The starting design was a 69-residue helical minibinder directed at a nuclear transport factor 2 family protein from Bacteroidota.

Target sequence: MQFKSTFLLLVLCLLFTNCKEQSNTQPEIKEDQVHGRLEVSNHNSEKNDLYYLLKEKDSLMFELSYNQLNTSILEELATDDIEFYHDQGGATYTKQDFIHGMKGLGNLSYKARRELVKGSTEVFPMYKNGEIYAAILKGEHAFYAKEPNEKPEYLTSTAKYTTLWILVNGEWKMSRIYSYDHQAPNN

Starting binder sequence: REEVREFLAYLYGFAPNGGYSLLTPEEKRLFAKLVFLAAELRRDDPDEVAAAIEEYARRFRRARRASRR

The two are predicted to dock like this:
């Protein structure tokens, strides 16, 4: 019997929780428009613009693929060779296996929900020859379960995550995802 | 609030039918913003979030009309 441990491991992060750590939001950056310093100001403006762009793509990915169980967005947002590493569940090495793993959330006996920890997102642009080619997105998120009963949903786990976003033909795609420091609730 | 609810139903039906890949870059940004705000509606001040959804929905519809020309 072939049991897809990737399905279980994506699910298992929902069973461990207790996030005590709060990350700072990226502060607003005032524009600075001076000669020579314009290059530095442009990089800060690019970092700020990229922060919102990737934060919104990150939200789009989790809301549709995780919360709404619609993985079709991953065909658009992930590279063919995306790798996903889970600190308790191991890894997947292709987009096909990654999407297959995400679909496993539909097999749970409860409804799983992921929520970003407000203010935890950080984005770090990466350059080659002065041009952006990638970015690191870091954040923290919480997972909830809603049983098929009258009780309210409950926190199941928190975790940290880091995603490498790369530009592919002018479009930002996820290339590497690391999911780590999963914490279970004390109760 | 009825208008917001109807738009969110449209929004969540749009992506599963492959519509997201057909959007312009501006439309994709507005779509992602709307999905983010929809998630916030379940958590926080619903009136403030609903107002934001209505504003960005208007922007999305305008962008869609412009791209069809």
């Amino acid at each position: 019997m072939q049991f897809k441990s990737t399905f279980l491991l994506l699910v298992l992060c929902l069973l461990f929780t207790n996030c005590k750590e709060q990350s700072n939001t990226q502060p607003e950056i005032k524009e600075d428009q001076v000669h020579g310093r314009l290059e530095v100001s442009n990089h800060n403006s690019e970092k700020n613009d990229l922060y919102y762009l990737l934060k919104e793509k990150d939200s789009l990915m989790f809301e549709l693929s995780y919360n709404q169980l619609n993985t079709s967005i991953l065909e658009e947002l992930a590279t063919d060779d995306i790798e996903f590493y889970h600190d308790q569940g191991g890894a997947t090495y292709t987009k096909q296996d990654f999407i297959h793993g995400m679909k496993g959330l539909g097999n749970l006996s409860y409804k799983a929900r992921r929520e970003l920890v407000k203010g935890s997102t950080e984005v770090f642009p990466m350059y080659k020859n002065g041009e952006i080619y990638a970015a690191i997105l870091k954040g923290e998120h919480a997972f909830y379960a809603k049983e098929p009963n009258e009780k309210p949903e409950y926190l199941t786990s928190t975790a940290k995550y880091t995603t490498l976003w790369i530009l592919v033909n002018g479009e930002w795609k996820m290339s590497r995802i690391y999911s780590y420091d999963h914490q279970a609730p004390n109760n | 609030r009825e208008e917001v609810r109807e738009f969110l139903a449209y929004l969540y039906g749009f992506a599963p039918n492959g519509g997201y890949s057909l959007l312009t870059p501006e439309e994709k940004r507005l779509f992602a913003k709307l999905v983010f705000l929809a998630a916030e509606l379940r958590r926080d001040d619903p009136d403030e979030v609903a107002a934001a959804i209505e504003e960005y929905a208007r922007r999305f519809r305008r962008a869609r009309r412009a791209s069809r020309r």

All structures and effects of substitutions described here were inferred from computational predictions, not measured.

The binder laid its first two helices and their connecting loop against a largely helical face of the target. Its Tyr20, Phe31, Ala32 and Val35 gathered around the target's Leu60, while its Tyr12 rested on target Leu64. Around this nonpolar patch, binder Lys28, Lys33, Arg42 and Arg43 formed salt bridges with target glutamates. Each variant was made from, and compared with, the best design so far, called the baseline.

## Variant 1: Ala32Lys

Ala32, in the binder's second helix, sat against the target's Glu56 and Leu60. With Ala32Lys, the target was predicted to be held more weakly, and alanine stayed. The variant had no reliable placement. Although lysine could in principle pair with a glutamate, its long, charged side chain may have fitted poorly beside the leucine.

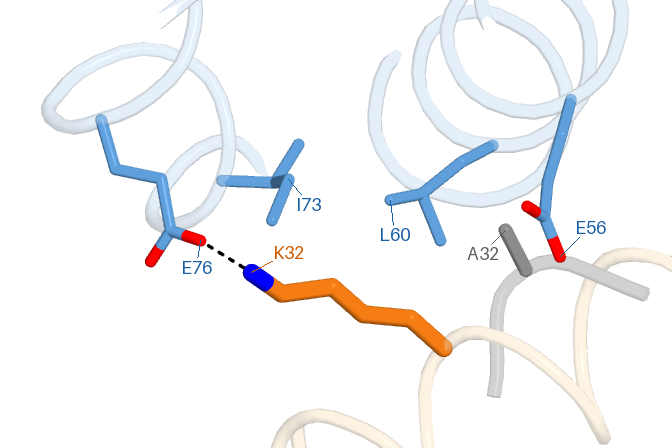
Ala32Lys, with the old side chain in gray, the new one in orange, and target Glu56, Leu60, Ile73 and Glu76 in blue. In every panel, a dashed line is a polar contact in that particular model; some don't hold up in repeat predictions, and the text doesn't count them.

## Variant 2: Lys33Ala/Arg43Lys

In the second helix, binder Lys33 formed a salt bridge with target Glu56, and binder Arg43 with target Glu115. Compared with the baseline, Lys33Ala/Arg43Lys showed a loss of predicted affinity and was dropped. Its position on the target was uncertain. Removing one positive charge and reshaping another may have weakened those pairings, but the effects could not be separated.

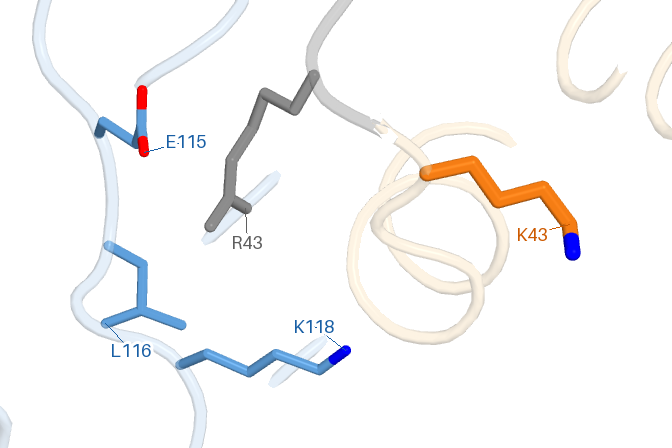
Arg43Lys, with the variant laid onto the earlier design's pose, beside target Glu115, Leu116 and Lys118.

## Variant 3: Pro16Gln

Pro16, in the binder's first helix, touched the target's Asn70. The prediction classed Pro16Gln as affinity-enhancing, and it became the baseline. Glutamine kept that contact as the binder shifted. Binder Ala15 now met target Leu64 and made a backbone hydrogen bond to target Asn70, although binder Arg42 approached the target's similarly charged Arg113. Proline lacks an amide hydrogen and constrains the backbone, so its removal may have let the helix settle better.

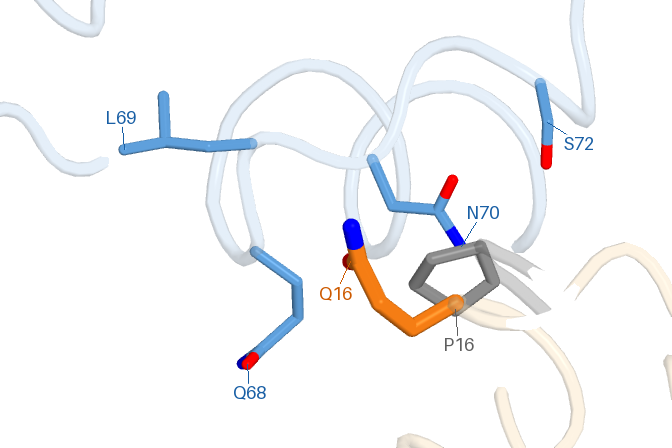
Pro16Gln beside target Gln68, Leu69, Asn70 and Ser72.

## Variant 4: Lys33Ala

Binder Lys33 still lay against target Glu56 in a salt bridge. The computed verdict on Lys33Ala alone was a probable large loss of affinity, so lysine was retained. No dependable pose emerged. Alanine has neither the reach nor the charge to pair with glutamate, which suggested that the bridge helped anchor this baseline.

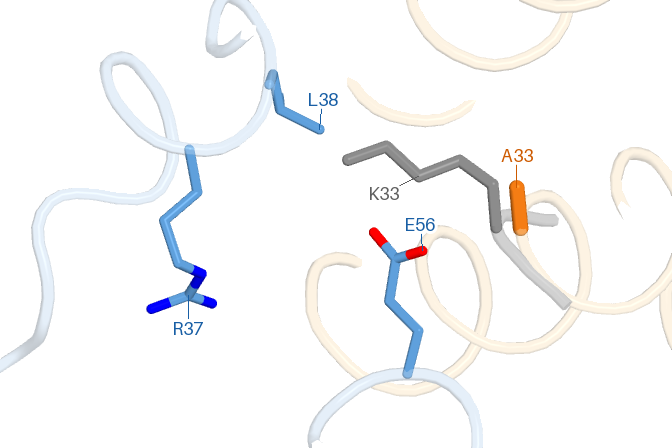
Lys33Ala, superimposed on the earlier design's pose, with target Arg37, Leu38 and Glu56.

## Variant 5: Tyr12Met

Tyr12, in the binder's first helix, lay against target Glu63, Leu64 and Gln68 and hydrogen-bonded to the glutamate. Adopting Tyr12Met was expected to loosen the hold on the target, and the baseline stood. The variant could not be placed with confidence. Methionine is hydrophobic but flexible, and probably made a poor replacement for a rigid ring bearing a hydroxyl.

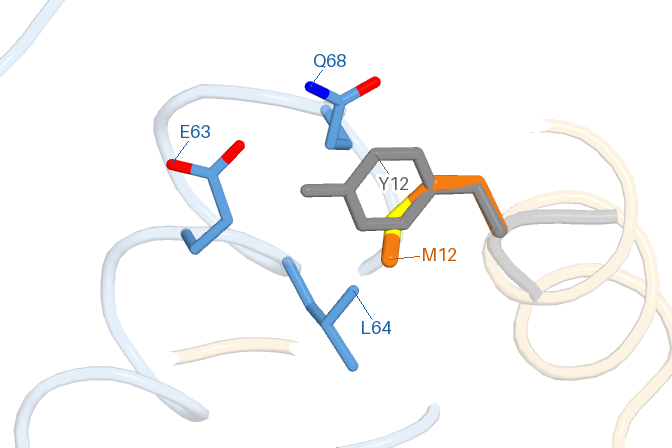
Tyr12Met, laid onto the earlier design's pose, with target Glu63, Leu64 and Gln68.

## Variant 6: Ala15Leu/Phe36Val

Binder Ala15 contacted target Leu64 and Asn70, while Phe36, in the binder's second helix, covered target Lys55, Glu56 and Ser59. Relative to the baseline, Ala15Leu/Phe36Val showed a large loss of modelled affinity and was discarded. Its contacts were too uncertain to interpret. Crowding by leucine, or valine's shorter reach and lower helix preference, could have contributed.

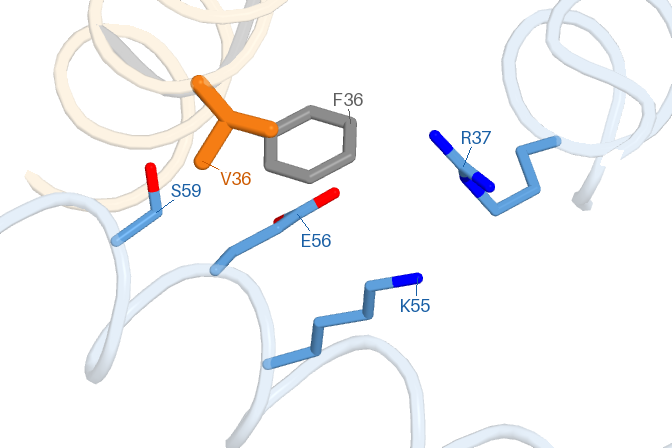
Phe36Val, overlaid on the earlier design's pose, with target Arg37, Lys55, Glu56 and Ser59.

## Variant 7: Gln16Ala/Pro46Ser

Binder Gln16 rested on target Asn70, whereas Pro46, in a binder loop, had no lasting target contact. Gln16Ala/Pro46Ser was predicted to be affinity-enhancing, and both substitutions were carried forward. The alanine only grazed Asn70 and the serine found no steady partner, so contacts did not explain the gain. Alanine's preference for helices or a more relaxed loop might have helped.

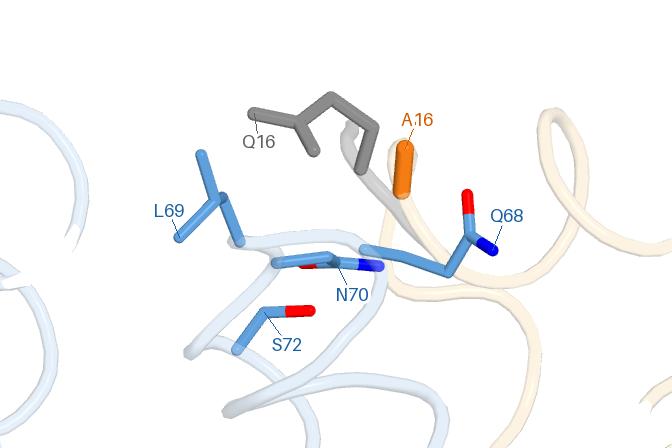
Gln16Ala beside target Gln68, Leu69, Asn70 and Ser72.

## Variant 8: Asn17Lys/Phe36Leu

Asn17, in the binder's first helix, made no consistent target contact, and binder Phe36 now touched target Lys55 and Ser59. The predictions for Asn17Lys/Phe36Leu pointed to a large gain in affinity, making it the new baseline.

The lysine also lacked a steady partner, while the leucine lay against target Ser59 and Glu63. As the binder shifted, its Tyr12 left Glu63, gaining a hydrogen bond to target Gln68 and a backbone hydrogen bond to target Asn70. Binder Ala16 gained a backbone hydrogen bond to target Ser72, while binder Ala15 lost its packing against target Leu64. The smaller leucine may have permitted this reseating, but neither substitution was tested alone.

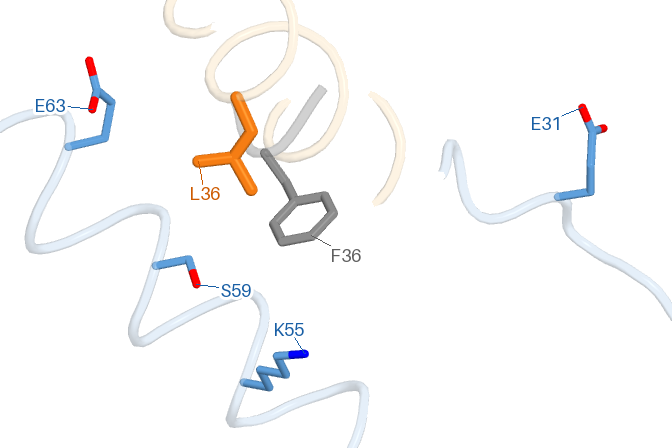
Phe36Leu with target Glu31, Lys55, Ser59 and Glu63.

## Variant 9: Tyr20Asn

From the loop after the first helix, binder Tyr20 covered target Leu60 and Ile73, with a hydrogen bond to target Lys57 and a backbone one to target Glu76. With Tyr20Asn, the target was expected to be held far more weakly, so tyrosine remained. Asparagine merely brushed target Ser72, Ile73 and Glu76, and binder Tyr12 and Ser21 lost hydrogen bonds too. The ring probably both covered the nonpolar patch and steadied neighboring contacts.

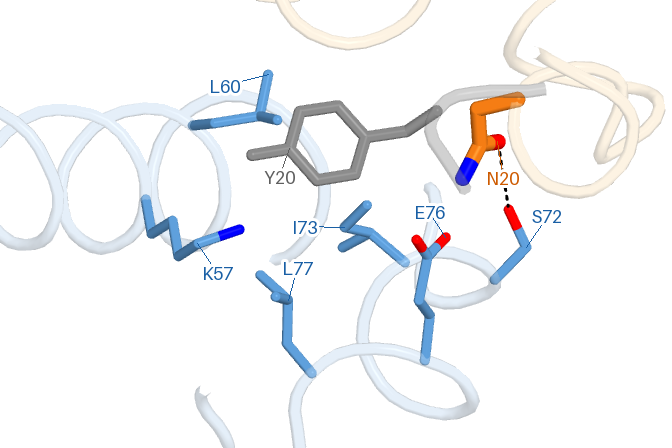
Tyr20Asn among target Lys57, Leu60, Ser72, Ile73, Glu76 and Leu77.

## Variant 10: Gly18Tyr/Tyr56Trp

Gly18, in the same binder loop, lightly touched target Ser72 and Glu76, while Tyr56, in the binder's third helix, had no stable target contact. Against the baseline, Gly18Tyr/Tyr56Trp showed a steep fall in predicted affinity and was set aside. Neither new residue engaged the target steadily. The pose shifted, and binder Tyr12 and Ala16 lost hydrogen bonds, although binder Lys28 gained a salt bridge with Glu76. The loop may have needed glycine's flexibility, or tryptophan may have disturbed the binder's fold.

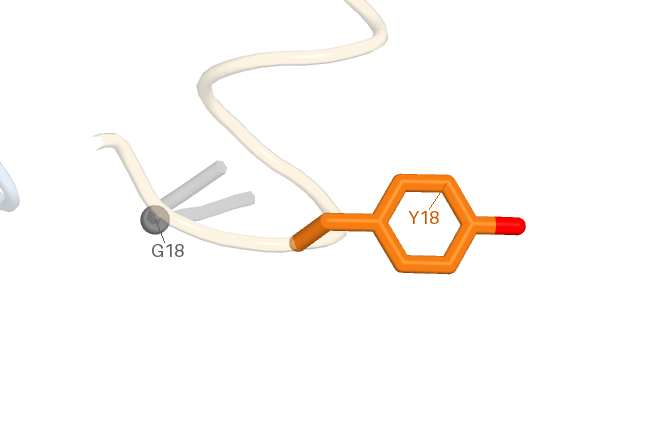
Gly18Tyr, with the old binder laid onto the new pose and no target residue close enough to be drawn.

## Variant 11: Ser21Asn/Ala32Leu

Binder Ser21, also in that loop, held target Glu76 through backbone and side-chain hydrogen bonds, and binder Ala32 touched target Leu60. Ser21Asn/Ala32Leu was computed to be strongly affinity-reducing and was not kept. No trustworthy arrangement emerged. Extra bulk at binder position 32 may again have been costly, though asparagine could also have disrupted the loop's hydrogen bonds.

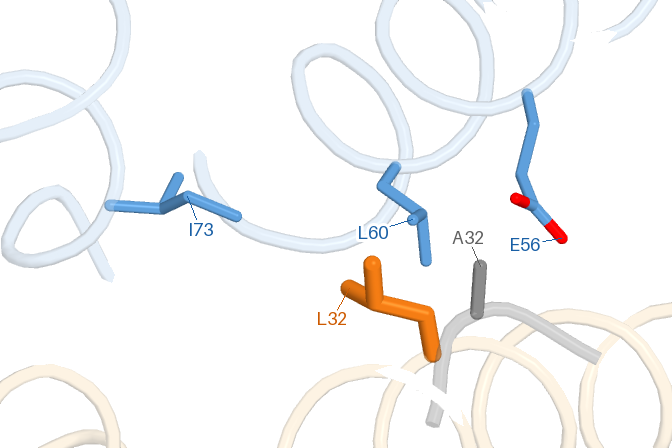
Ala32Leu with target Glu56, Leu60 and Ile73.

## Variant 12: Val35Ile

Val35, in the binder's second helix, nestled against target Leu60, Glu63 and Leu64. Val35Ile read as a probable gain in modelled affinity and joined the baseline. Isoleucine touched the same residues, although binder Tyr12 lost its hydrogen bond to target Gln68. The extra carbon likely filled the space beside the leucines more completely while preserving valine's branched, nonpolar character.

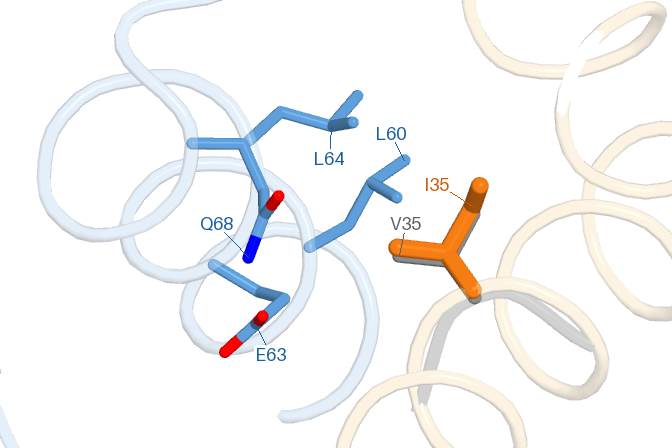
Val35Ile with target Leu60, Glu63, Leu64 and Gln68.

## Variant 13: Ala15Leu/Ala16Phe

In this baseline, binder Ala15 again touched target Leu64, and binder Ala16 made its backbone hydrogen bond to target Ser72. Adopting Ala15Leu/Ala16Phe was predicted to weaken binding, so both alanines stayed. Leucine reached target Ile73 as well as Leu64, but phenylalanine only skimmed Ser72. Binder Tyr12 regained its hydrogen bond to target Gln68 while losing the backbone one to target Asn70. The larger side chains may have prevented the close approach that backbone hydrogen bonds require.

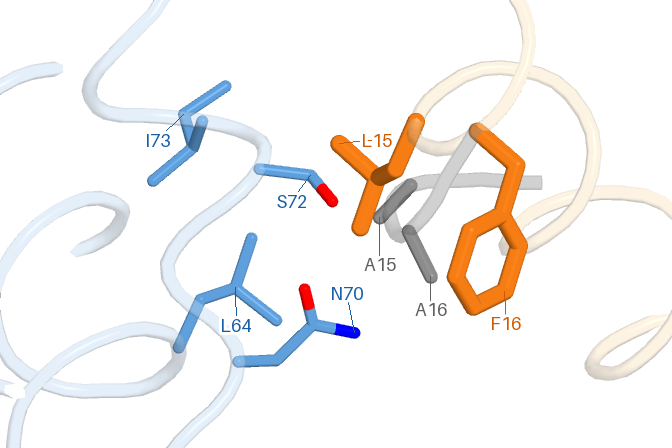
Ala15Leu/Ala16Phe beside target Leu64, Asn70, Ser72 and Ile73.

## Variant 14: Arg43Asp

Binder Arg43 now lay against target Arg113, bringing like charges together. Compared with the baseline, Arg43Asp showed a large loss of computed affinity and was rejected. Aspartate formed a salt bridge with Arg113 but also sat near the target's negative Glu115, and binder Leu36 lost contact with target Glu63. On this surface of mixed charge, the reversal probably exchanged one repulsion for another while giving up arginine's packing.

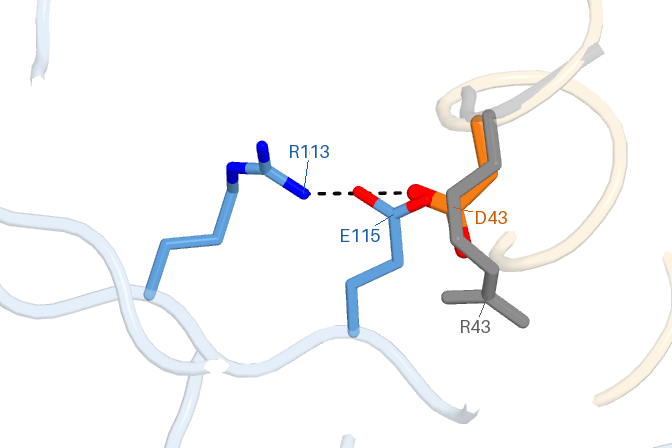
Arg43Asp, with the old binder laid onto the new pose, near target Arg113 and Glu115.

## Variant 15: Tyr12Phe/Ala32Arg

Binder Tyr12 rested on target Leu64 and Gln68, with a backbone hydrogen bond to target Asn70, while binder Ala32 met target Glu56 and Leu60. The prediction classed Tyr12Phe/Ala32Arg as strongly affinity-reducing, leaving the baseline unchanged. Phenylalanine kept the packing but lost the backbone bond. Arginine paired with Glu56, yet approached the target's positive Lys57, and binder Ala16 and Tyr20 lost hydrogen bonds. Its bulk and charge may have displaced the loop, though the missing tyrosine hydroxyl could also have mattered.

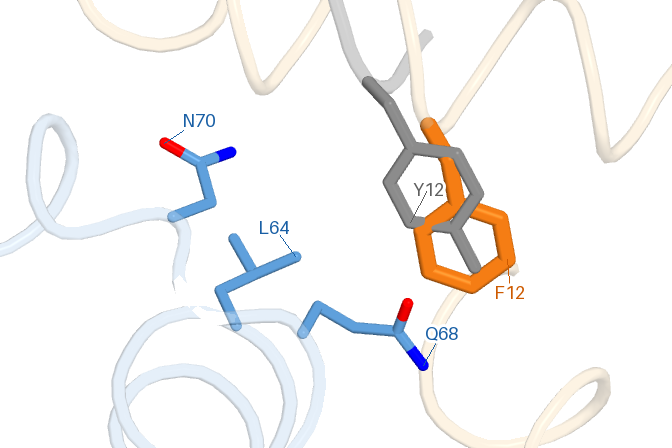
Tyr12Phe with target Leu64, Gln68 and Asn70.

## Variant 16: Tyr12Glu/Ala39Leu

Binder Tyr12 contacted target Leu64, Gln68 and Asn70, and Ala39, in the binder's second helix, touched target Glu63. Tyr12Glu/Ala39Leu came out as a likely large loss in predicted affinity and went no further. Its binding position was unresolved. A carboxylate beside the nonpolar Leu64 and crowding against Glu63 were both plausible causes.

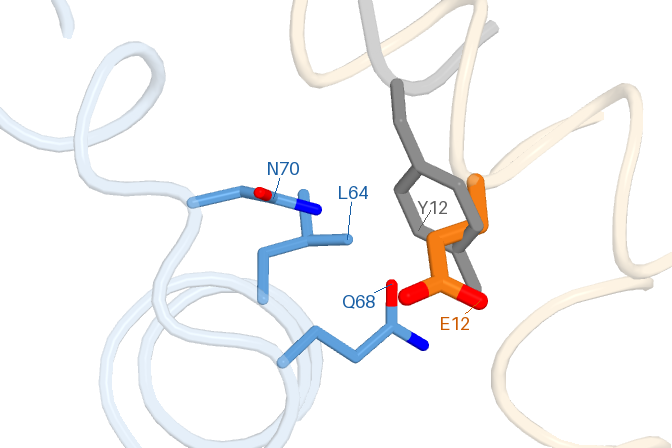
Tyr12Glu with target Leu64, Gln68 and Asn70.

## Variant 17: Ala32Leu/Arg43Gln

Binder Ala32 sat against target Glu56 and Leu60, and binder Arg43 against target Arg113. With Ala32Leu/Arg43Gln, the target was predicted to be held far more weakly, and neither substitution was adopted. Leucine added contact with target Lys57, while glutamine touched target Glu115 and hydrogen-bonded to the backbone of target Leu116. The pose shifted, bringing new hydrogen bonds but breaking those from binder Tyr12, Ala16 and Tyr20 to target Asn70, Ser72 and Lys57, respectively. Crowding at binder position 32 again fitted the result, although the loss of arginine may have contributed.

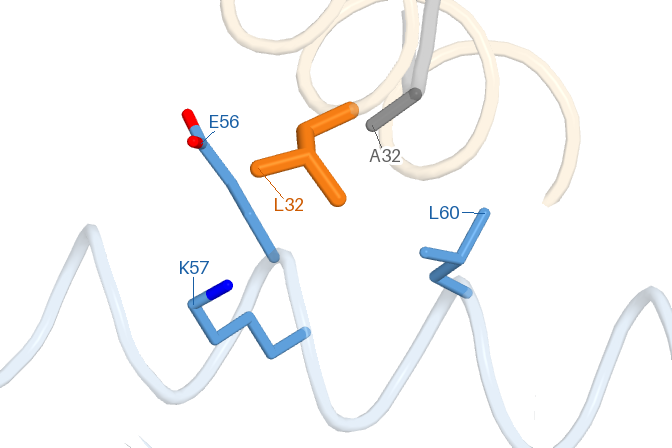
Ala32Leu with target Glu56, Lys57 and Leu60.

## The final design and the target's preferences

The best design was variant 12, predicted to bind far better than the start. Its net substitutions were Pro16Ala/Asn17Lys/Val35Ile/Phe36Leu/Pro46Ser.

Final binder sequence: REEVREFLAYLYGFAAKGGYSLLTPEEKRLFAKLILLAAELRRDDSDEVAAAIEEYARRFRRARRASRR

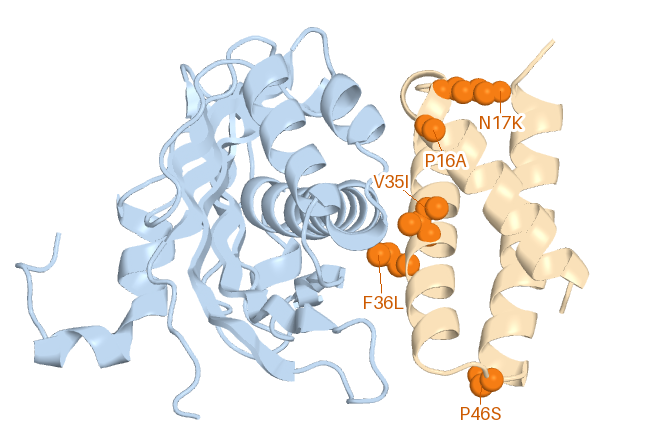
The whole final complex, with the target in pale blue, the binder in pale orange, and side chains that differ from the start as orange spheres.

The predictions favored close nonpolar packing over the target's Leu60, Leu64 and Ile73, supplied by tyrosines at binder positions 12 and 20, a small alanine at 32 and isoleucine at 35. Binder Phe31 shared this patch but was never varied. Alongside it, binder Tyr12, Ala16, Tyr20 and Ser21 made backbone hydrogen bonds along the target's Asn70, Ser72 and Glu76, an arrangement that seemed to suit small residues at binder positions 15, 16 and 18. Binder Leu36 was favored, though only tested together with Lys17.

At the rim, the favored binder was positively charged, pairing its Lys28 with target Glu171 and its Arg42 with target Glu63. Binder Lys33 mattered in an earlier pose, and no variant replacing binder Arg43 improved on the baseline. The predictions argued against proline at binder position 16, bulk at 32, a short polar residue at 20, loss of the ring at 12 and aspartate at 43. Above all, they disfavored new salt bridges or extra packing that came at the expense of the backbone hydrogen bonds already in place.